A nanobody on the helix and strand of an OmpA family protein

The surface we are looking at is one face of a helix, a neighbouring strand and the loop between them, with hydrophobic side chains lying beside charged ones. It belongs to our target, an OmpA family protein from an unclassified Mesorhizobium, and the binder covering it is a nanobody. Nothing here is measured in a laboratory: every structure and every outcome is computed.

The target sequence is: MVIHFGTGSSTILPKDREVLDQASRAFNEGKPQVMIVAGSADRAGTPAQNLLLSQRRATAVLKALLDRGLPVDRFQVLAKGETELAVPTEEGIAEPENRRVEITWR

The starting nanobody is: QVQLVESGGGLVQPGGSLRLSCAASRSIKGVGFAGWYRQAPGKERESVASHYSYGGIEYADSVKGRFTISRDNAKNTVYLQMNSLKPEDTAVYYCTTFSRRYQTVSWGQGTQVTVSS

Backbone model:
Amino acid sequence: MVIHFGTGSSTILPKDREVLDQASRAFNEGKPQVMIVAGSADRAGTPAQNLLLSQRRATAVLKALLDRGLPVDRFQVLAKGETELAVPTEEGIAEPENRRVEITWR
Amino acid sequence: QVQLVESGGGLVQPGGSLRLSCAASRSIKGVGFAGWYRQAPGKERESVASHYSYGGIEYADSVKGRFTISRDNAKNTVYLQMNSLKPEDTAVYYCTTFSRRYQTVSWGQGTQVTVSS
């Protein structure tokens, strides 16, 4: 499950509420050992800026999941910066598909 | 891990004000977020206000313009200033933090706020 972000943004859009509801249902039905919240950025900023931005994105999604009542002891939050691109790009290139938080579990 | 202790709750008349404090046992500098939730009798817990490490602040629609979250990193304390209180604000208020370092969310024991004539 994936949530996308605007350039430089960690704001969760109203359209992404459906993804968060789906993640909540999947957690309650599957009862995973851990749910992984991994933030990513495109290559439009510096690697350091993009690491911090990916942290902010993952943190925002974690908060939104907690607001839905998910248990707190089952999460791992990762910040990937620009190191794992969904769409390969050159340095400095903005790419909406790379501005994301990925929600997975085991 | 971070231990959180809330204080400042009590009984207040409609239109009154209270300031809640949440003292943390460790530095809150660099936590992912700190915030307040509340739970009224017979209702689910709901988010009231959140303060992110990057400076972002969010409020529930029901409290916007009346409540203000702030924090003092030097005192390891998160505050909730509650103005223009309504009977609907009656609840137990819980302080919450997310520590990136420990990958944990911590909750306080709660402080009761009662708004009644």

Numbering is sequential along each chain, with no antibody scheme. At the start, the nanobody's CDR1, CDR2 and framework lie against the target helix, from Arg56 to Asp67, while CDR3 reaches across to target Val72 in the loop and Val77 in the strand. Every substitution is in the binder, and each design is built on the best design so far and compared with it.

We begin with Phe33Leu + Tyr52Asp + Phe98Trp. Binder Phe33 rests on target Thr59, Lys63 and Leu66, Tyr52 on Thr59 and Lys63, and Phe98 on Leu62 and Val77. The result is far less likely to bind, by the model. It has no reliable placement, and with three aromatic residues changed together we cannot apportion the blame.

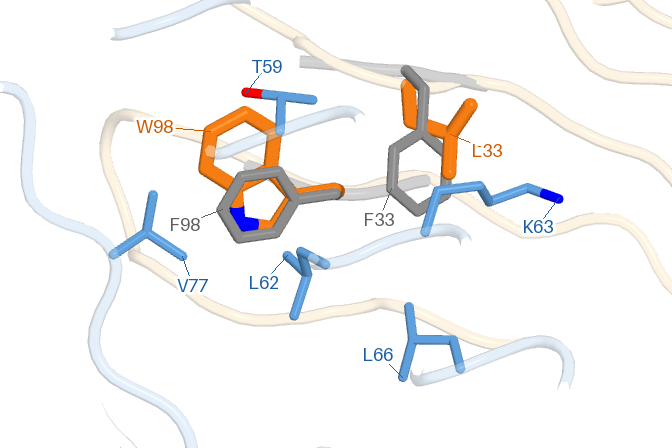
Phe98Trp and Phe33Leu are laid onto the earlier pose by target Thr59, Leu62, Lys63, Leu66 and Val77, with old side chains gray, new ones orange and target residues blue. These views use one predicted model apiece and draw its polar contacts as dashes; only those that persist from model to model count as bonds in the text.

Next is Gln103Tyr, in CDR3. The glutamine lies against target Val77 and hydrogen-bonds to its backbone. Predicted affinity decreases sharply, and no convincing complex emerges. A bulky, rigid ring probably cannot meet the strand's backbone as a flexible amide does.

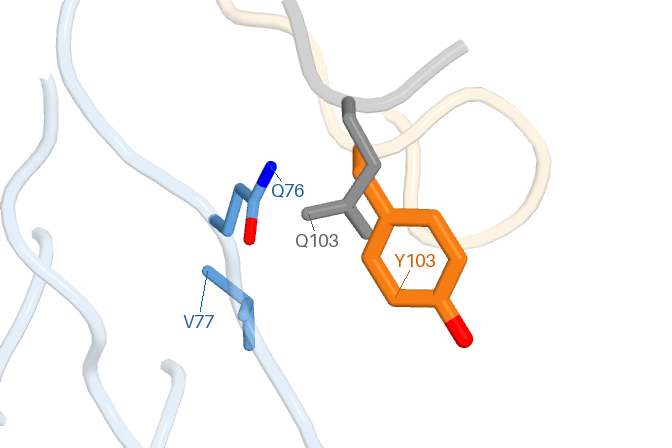
Gln103Tyr is shown beside target Gln76 and Val77.

Now take Phe33Val + Tyr54Phe + Glu58Asp. Binder Phe33 sits on the helix, Tyr54 leans on target Arg56, and Glu58 has no lasting contact. This is a much poorer predicted binder, with an uncertain pose. Shrinking position 33 may leave a gap over the helix, though that change is not isolated.

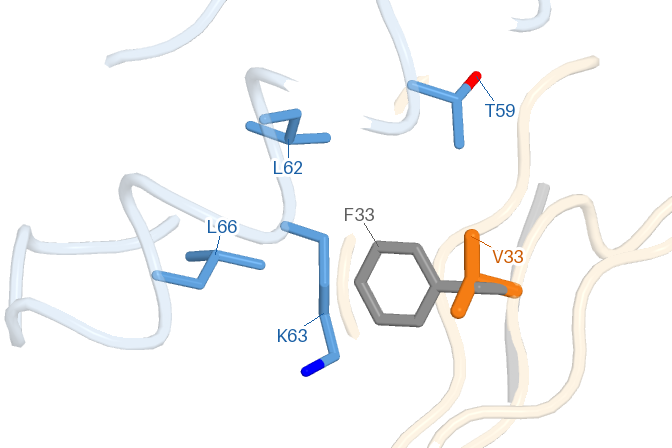
Phe33Val is laid onto the earlier pose near target Thr59, Leu62, Lys63 and Leu66.

Arg100Leu replaces a CDR3 arginine that only grazes target Gln55 and Thr59. The modelled interface improves, and this becomes the best design so far. Leu100 settles against Gln55, and the binder's framework Tyr37 adds packing on target Asp67. Plausibly, a compact nonpolar side chain fits better here than a long charged one with no acidic partner.

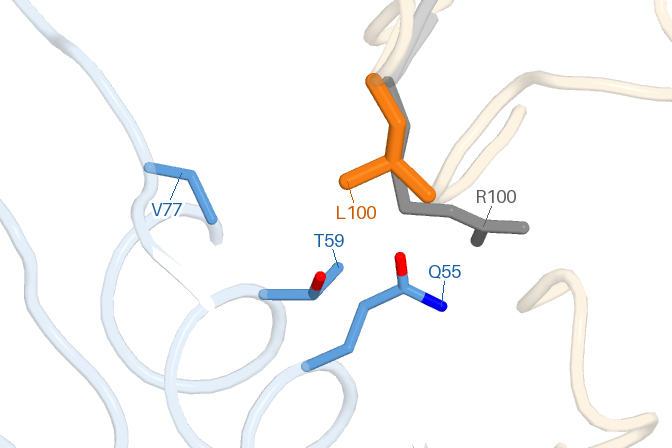
Arg100Leu is shown with target Gln55, Thr59 and Val77.

With Leu100 in place, we try Ser50Gly + Tyr52Trp + Tyr54Ile in CDR2. Ser50 hydrogen-bonds to target Lys63, Tyr52 covers Thr59 and Lys63, and Tyr54 meets Arg56. Predicted affinity falls steeply, and the nanobody cannot be placed with confidence. Removing a hydroxyl while enlarging a ring may spoil the surroundings of Lys63.

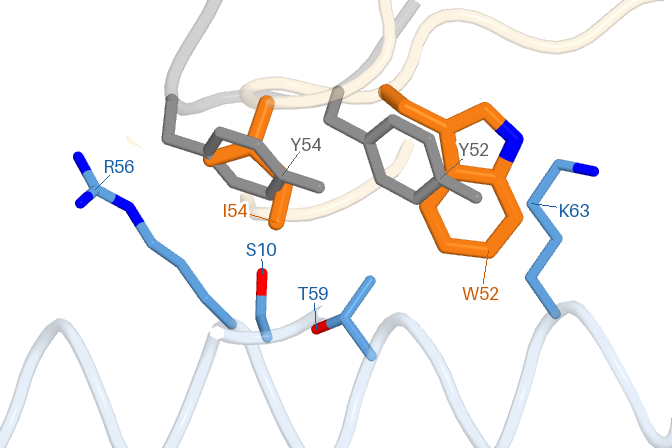
Tyr52Trp and Tyr54Ile appear with target Ser10, Arg56, Thr59 and Lys63.

In Gly32His + Tyr54Gln + Phe98Trp, we change a glycine that brushes target Thr59, the tyrosine on Arg56, and the phenylalanine on Leu62 and Val77. By the model, binding becomes much less likely. Histidine and tryptophan both need extra room, so crowding is possible, but there is no dependable pose to check.

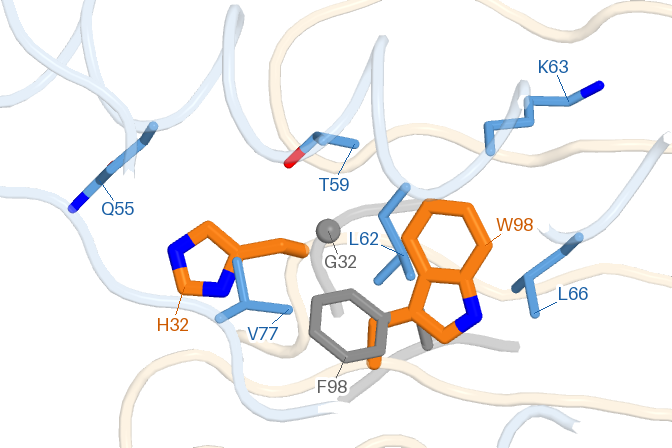
Phe98Trp and Gly32His are shown near target Gln55, Thr59, Leu62 and Val77.

Phe33Met changes only the CDR1 ring, which in the current best design touches target Thr59, Leu62, Lys63 and Leu66. The modelled interface deteriorates severely, leaving no clear pose. Methionine is hydrophobic and fairly large, so the inference is that this spot also needs the flat, rigid shape of phenylalanine.

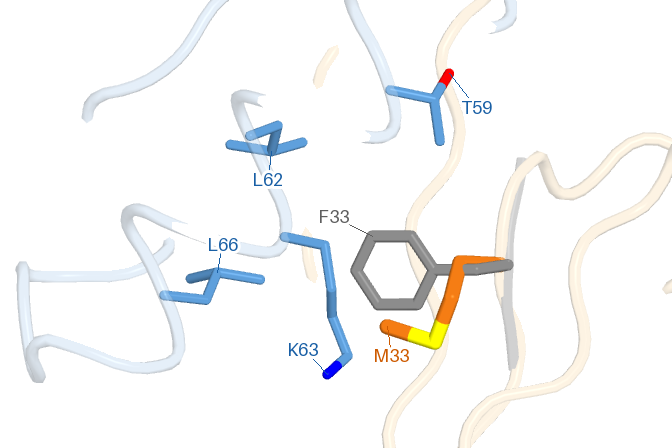
Phe33Met is laid onto the earlier pose against target Thr59, Leu62, Lys63 and Leu66.

Val105Ile adds a carbon to a CDR3 residue resting on target Leu66 and Val72. Predicted affinity is about the same, and we keep the valine. Isoleucine does reach target Phe75, and binder Phe98 picks up Thr59, so added contact does not always mean a better prediction.

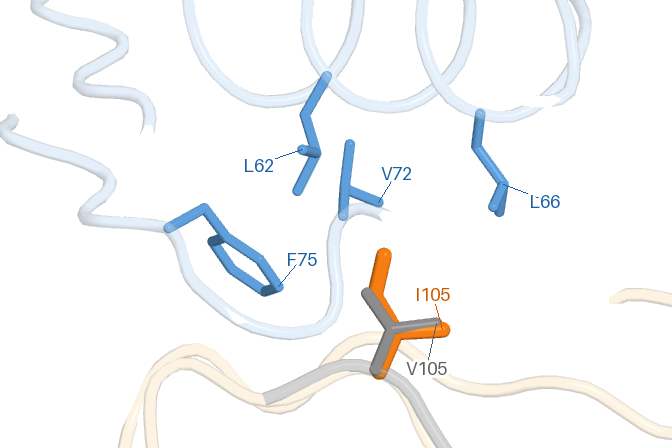
Val105Ile is shown among target Leu62, Leu66, Val72 and Phe75.

Then comes Val31Ser + Gly56Lys + Val105Ile. Neither Val31 nor Gly56 touches the target consistently, while Val105 lies on Leu66 and Val72. This is a better predicted binder, and all three substitutions go forward. Ile105 again reaches target Phe75, and Phe98 again gains Thr59. Lys56 just skims target Thr11, and Ser31 has no stable partner. Since Ile105 alone makes little difference, the other changes probably matter, but the contacts do not explain how.

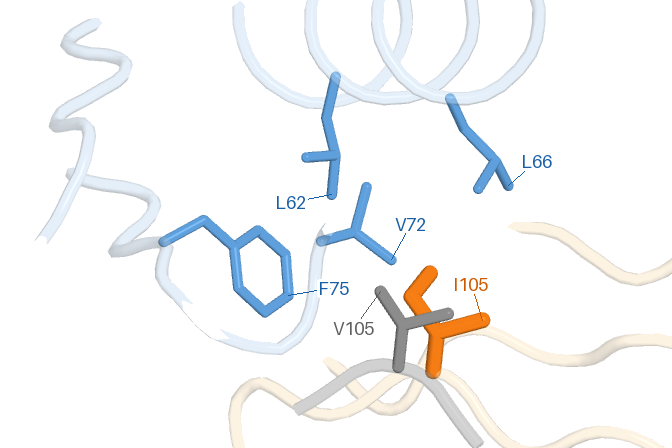
Val105Ile in this combination is shown with target Leu62, Leu66, Val72 and Phe75.

Phe33Glu + Tyr52Arg + Tyr54Thr replaces the two rings over target Thr59 and Lys63, along with the tyrosine on Arg56, which now also hydrogen-bonds to target Ser10. Predicted affinity decreases greatly. The nanobody adopts a different pose, with Glu33 hydrogen-bonding to target Thr46 and the backbone of Ala48, and Arg52 forming a salt bridge with target Glu91. These polar contacts seem a poor exchange for aromatic packing on the helix.

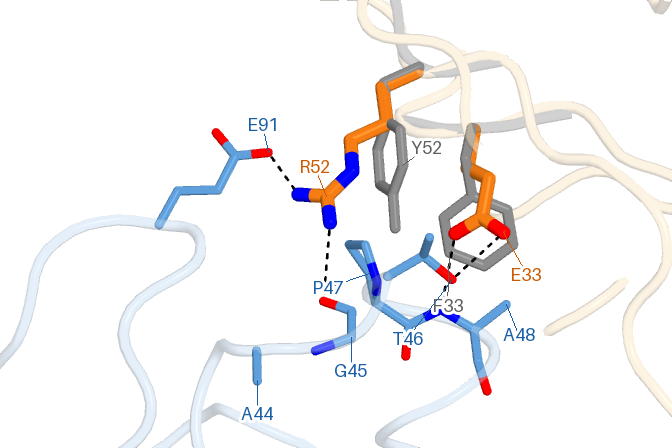
Tyr52Arg and Phe33Glu appear by target Thr46, Ala48 and Glu91, with the old binder laid onto the new pose.

Consider Gly32Asn + Tyr52Lys + Tyr54Gln. The glycine lightly touches target Thr59, and the tyrosines cover Thr59, Lys63 and Arg56. The model finds this design far less likely to bind and gives no trustworthy pose. Losing both rings may contribute, as may bringing a positive charge toward target Lys63.

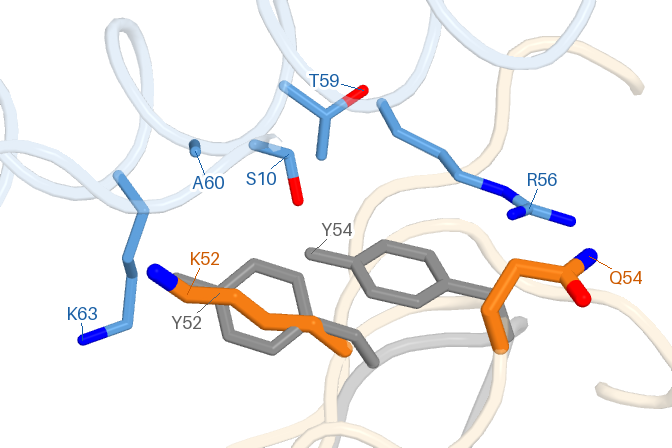
Tyr52Lys and Tyr54Gln are laid onto the earlier pose near target Arg56, Thr59 and Lys63.

Gln103Asn shortens the side chain that hydrogen-bonds to the backbone of target Val77. It gives a poorer predicted binder. Asparagine keeps that bond and lies against Gln76 and Val77, but binder Phe98 loses contact with target Thr59 and Phe75. Perhaps CDR3 has to shift for the shorter amide to reach, at the expense of packing nearby.

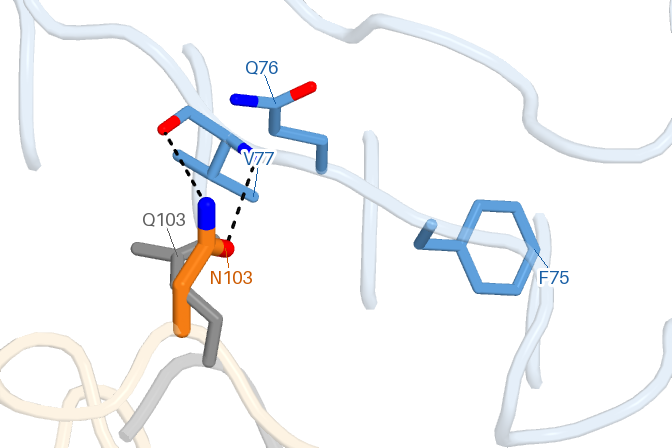
Gln103Asn is shown along target Phe75, Gln76 and Val77.

With Phe33Asn + Tyr52Glu + Leu100Phe, we alter the rings over target Thr59 and Lys63 and the leucine on Gln55. The modelled interface deteriorates greatly. In a shifted pose, Phe100 spreads over target Gln55, Ala58 and Val77 through Ala79, while binder Glu52 and Glu58 form salt bridges with Arg56 and Lys63 respectively. But Asn33 hardly meets the helix, and binder Tyr37 and Ser47 lose their hydrogen bonds to Lys63. Those losses apparently outweigh the gains.

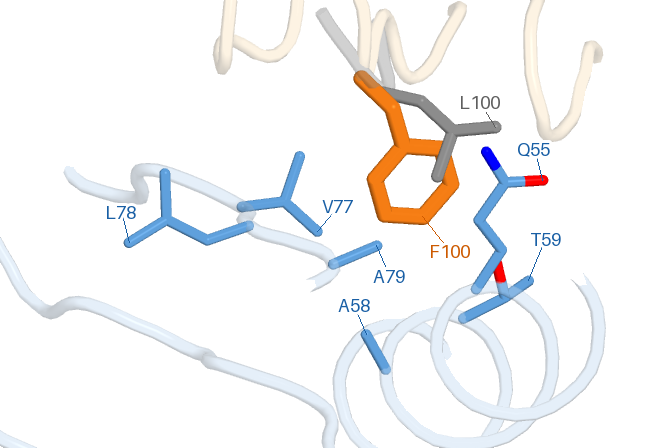
Leu100Phe appears by target Gln55, Ala58, Val77, Leu78 and Ala79, with the old binder laid onto the new pose.

Phe33Pro returns to the residue lying across target Thr59, Lys63 and Leu66. Predicted affinity drops a long way, with no credible placement. Proline's small ring probably cannot span the same surface, and it may also distort the binder's backbone.

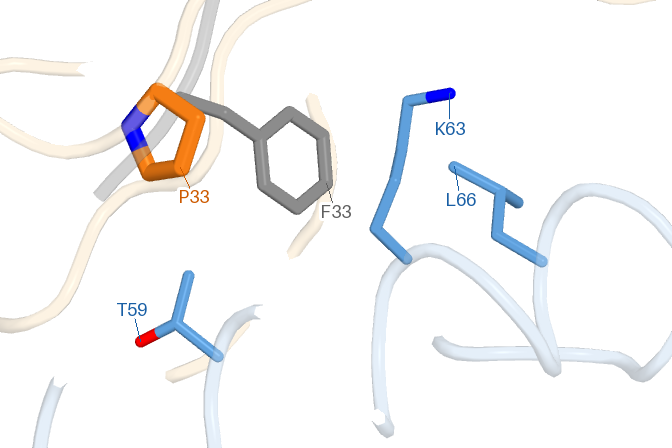
Phe33Pro is laid onto the earlier pose beside target Thr59, Lys63 and Leu66.

We turn to Lys29Phe + Ser50Thr + Thr104Val. Binder Lys29 has no regular contact, Ser50 hydrogen-bonds to target Lys63, and Thr104 grazes Phe75. This design is more likely to bind, by the model, and becomes the best design so far. Thr50 keeps the hydrogen bond and adds packing against Lys63, while Phe29 and Val104 touch no more than their predecessors. Elsewhere, binder Leu100 gains target Val77, and Trp107 gains Val72. Threonine's extra methyl is an appealing explanation, but it is not tested alone.

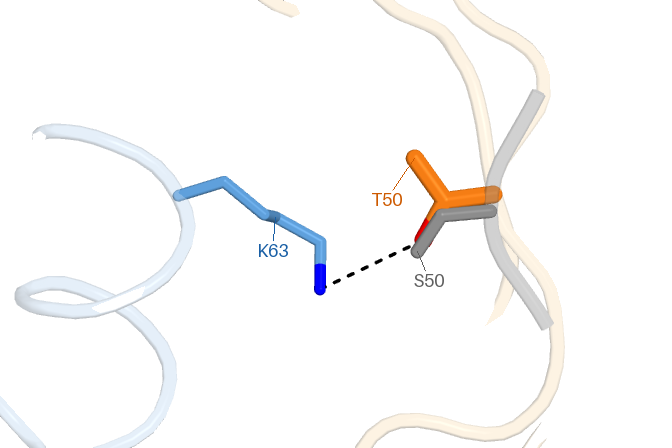
Ser50Thr is shown next to target Lys63.

On that background comes Gly32Asp + Tyr54Arg + Gln103Glu. The glycine brushes target Thr59, the tyrosine rests on Arg56, and the glutamine holds the Val77 backbone. We get a much poorer predicted binder. Asp32 hydrogen-bonds to target Gln55, but Arg54 puts a positive charge beside Arg56, Glu103 scarcely touches the strand, and binder Tyr52 leaves Thr59. Repulsion may contribute, as may the inability of a charged glutamate to donate a hydrogen bond.

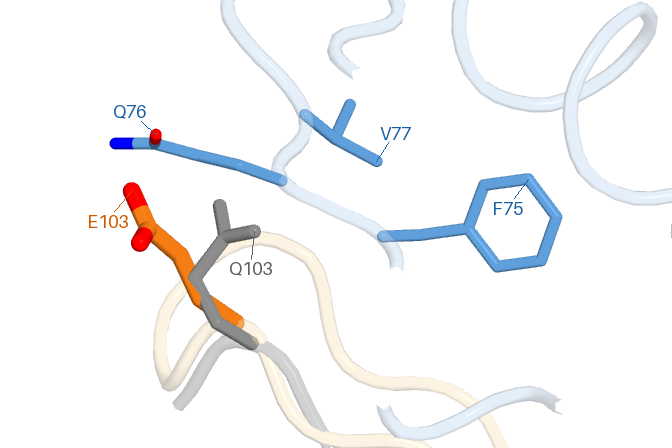
Gln103Glu is shown with target Phe75, Gln76 and Val77.

Tyr54Asp puts an acid in place of the ring that leans on target Arg56. Predicted affinity decreases. Asp54 does form a salt bridge with Arg56 and stays packed against it, and binder Ile105 gains target Leu62. A likely reading is that an exposed ion pair, competing with water, is worth less than a broad ring against the arginine.

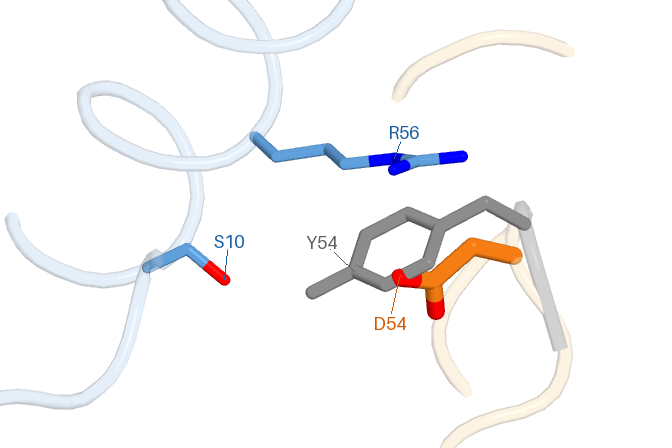
Tyr54Asp is shown near target Ser10 and Arg56.

Phe98Arg changes the CDR3 ring now nestled among target Thr59, Leu62, Phe75 and Val77. Binding is far less likely, according to the model. Arginine hydrogen-bonds to the Phe75 backbone but retains packing only with Leu62. This mostly nonpolar patch between helix and strand seems ill suited to a charge.

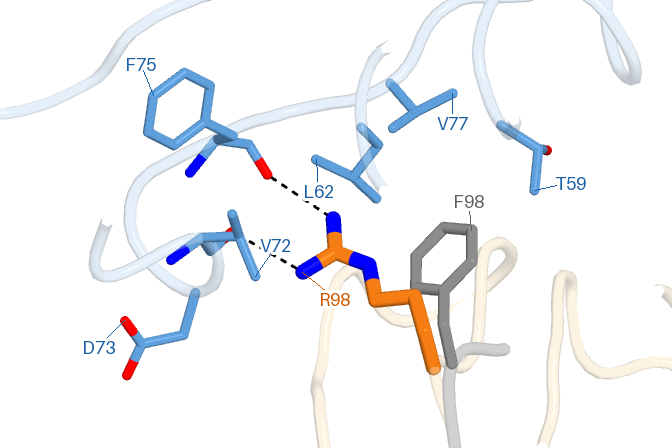
Phe98Arg is shown among target Thr59, Leu62, Phe75 and Val77.

In Thr50Tyr + Lys56Gln + Thr96Ile, the original Thr50 hydrogen-bonds to and lies against target Lys63, while Lys56 skims Thr11 and Thr96 skims Leu66. The modelled interface deteriorates sharply. Ile96 reaches target Val72, and new polar contacts include a salt bridge from binder Glu58 to Lys63. Yet Tyr50 touches Lys63 without a hydrogen bond, binder Tyr37 lets go of that lysine, and Phe33 loses Leu66. The large ring at position 50 may be displacing its neighbours.

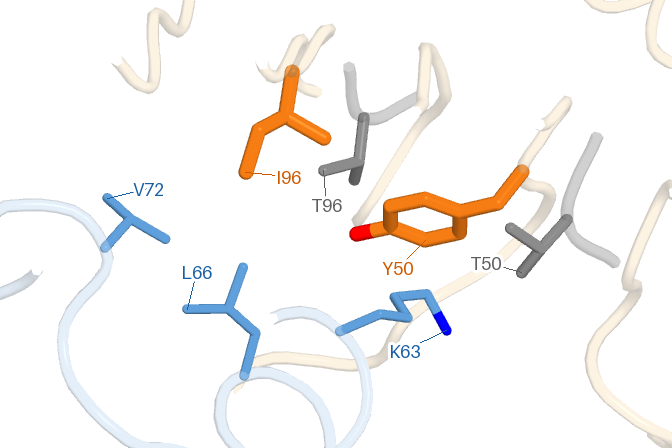
Thr50Tyr and Thr96Ile appear with target Lys63, Leu66 and Val72.

The best design overall therefore carries Lys29Phe + Val31Ser + Ser50Thr + Gly56Lys + Arg100Leu + Thr104Val + Val105Ile. It is a far better predicted binder than the starting nanobody, although confidence in its modelled interface is only moderate.

Its sequence is: QVQLVESGGGLVQPGGSLRLSCAASRSIFGSGFAGWYRQAPGKERESVATHYSYGKIEYADSVKGRFTISRDNAKNTVYLQMNSLKPEDTAVYYCTTFSLRYQVISWGQGTQVTVSS

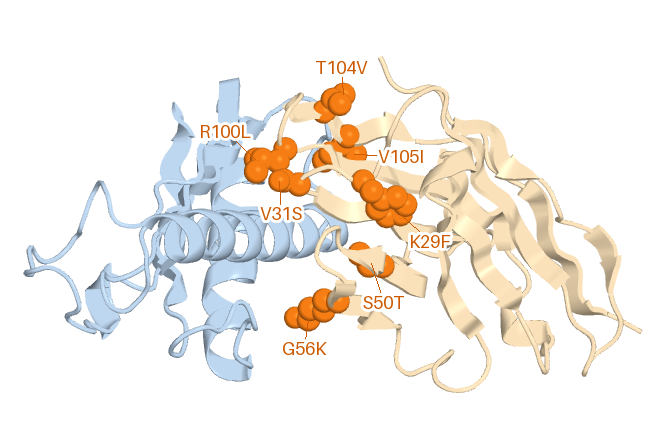
The whole complex is shown with the target pale blue, the binder pale orange, and side chains that differ from the start as orange spheres.

So what does this target want? On the helix, the predictions favor aromatic packing: binder Phe33 across target Thr59, Lys63 and Leu66, and Tyr54 against Arg56. Tyr52 also lies over Thr59 and Lys63, though it is only ever changed in company. Around target Lys63, the favored designs keep neutral hydroxyl groups, from framework Tyr37 and Ser47 and from a small residue at position 50, with Tyr37 also bonding to target Asp67.

Toward the strand, the predictions favor a largely hydrophobic CDR3 surface: Phe98 on target Leu62, Phe75 and Val77, leucine over arginine at position 100, and valine or isoleucine at 105 on Leu66 and Val72. Beside them, Gln103 appears to offer the length and the amide needed to meet the Val77 backbone. In the best design Ser31 also hydrogen-bonds to target Gln55, but the separate contributions of positions 29, 31, 56 and 104 remain unknown.

What the predictions disfavor is replacing the ring at 33, even with another hydrophobic residue, putting a charge at 98, changing the reach of 103, or trading aromatic packing for salt bridges. They favor keeping those anchors and making modest changes around them.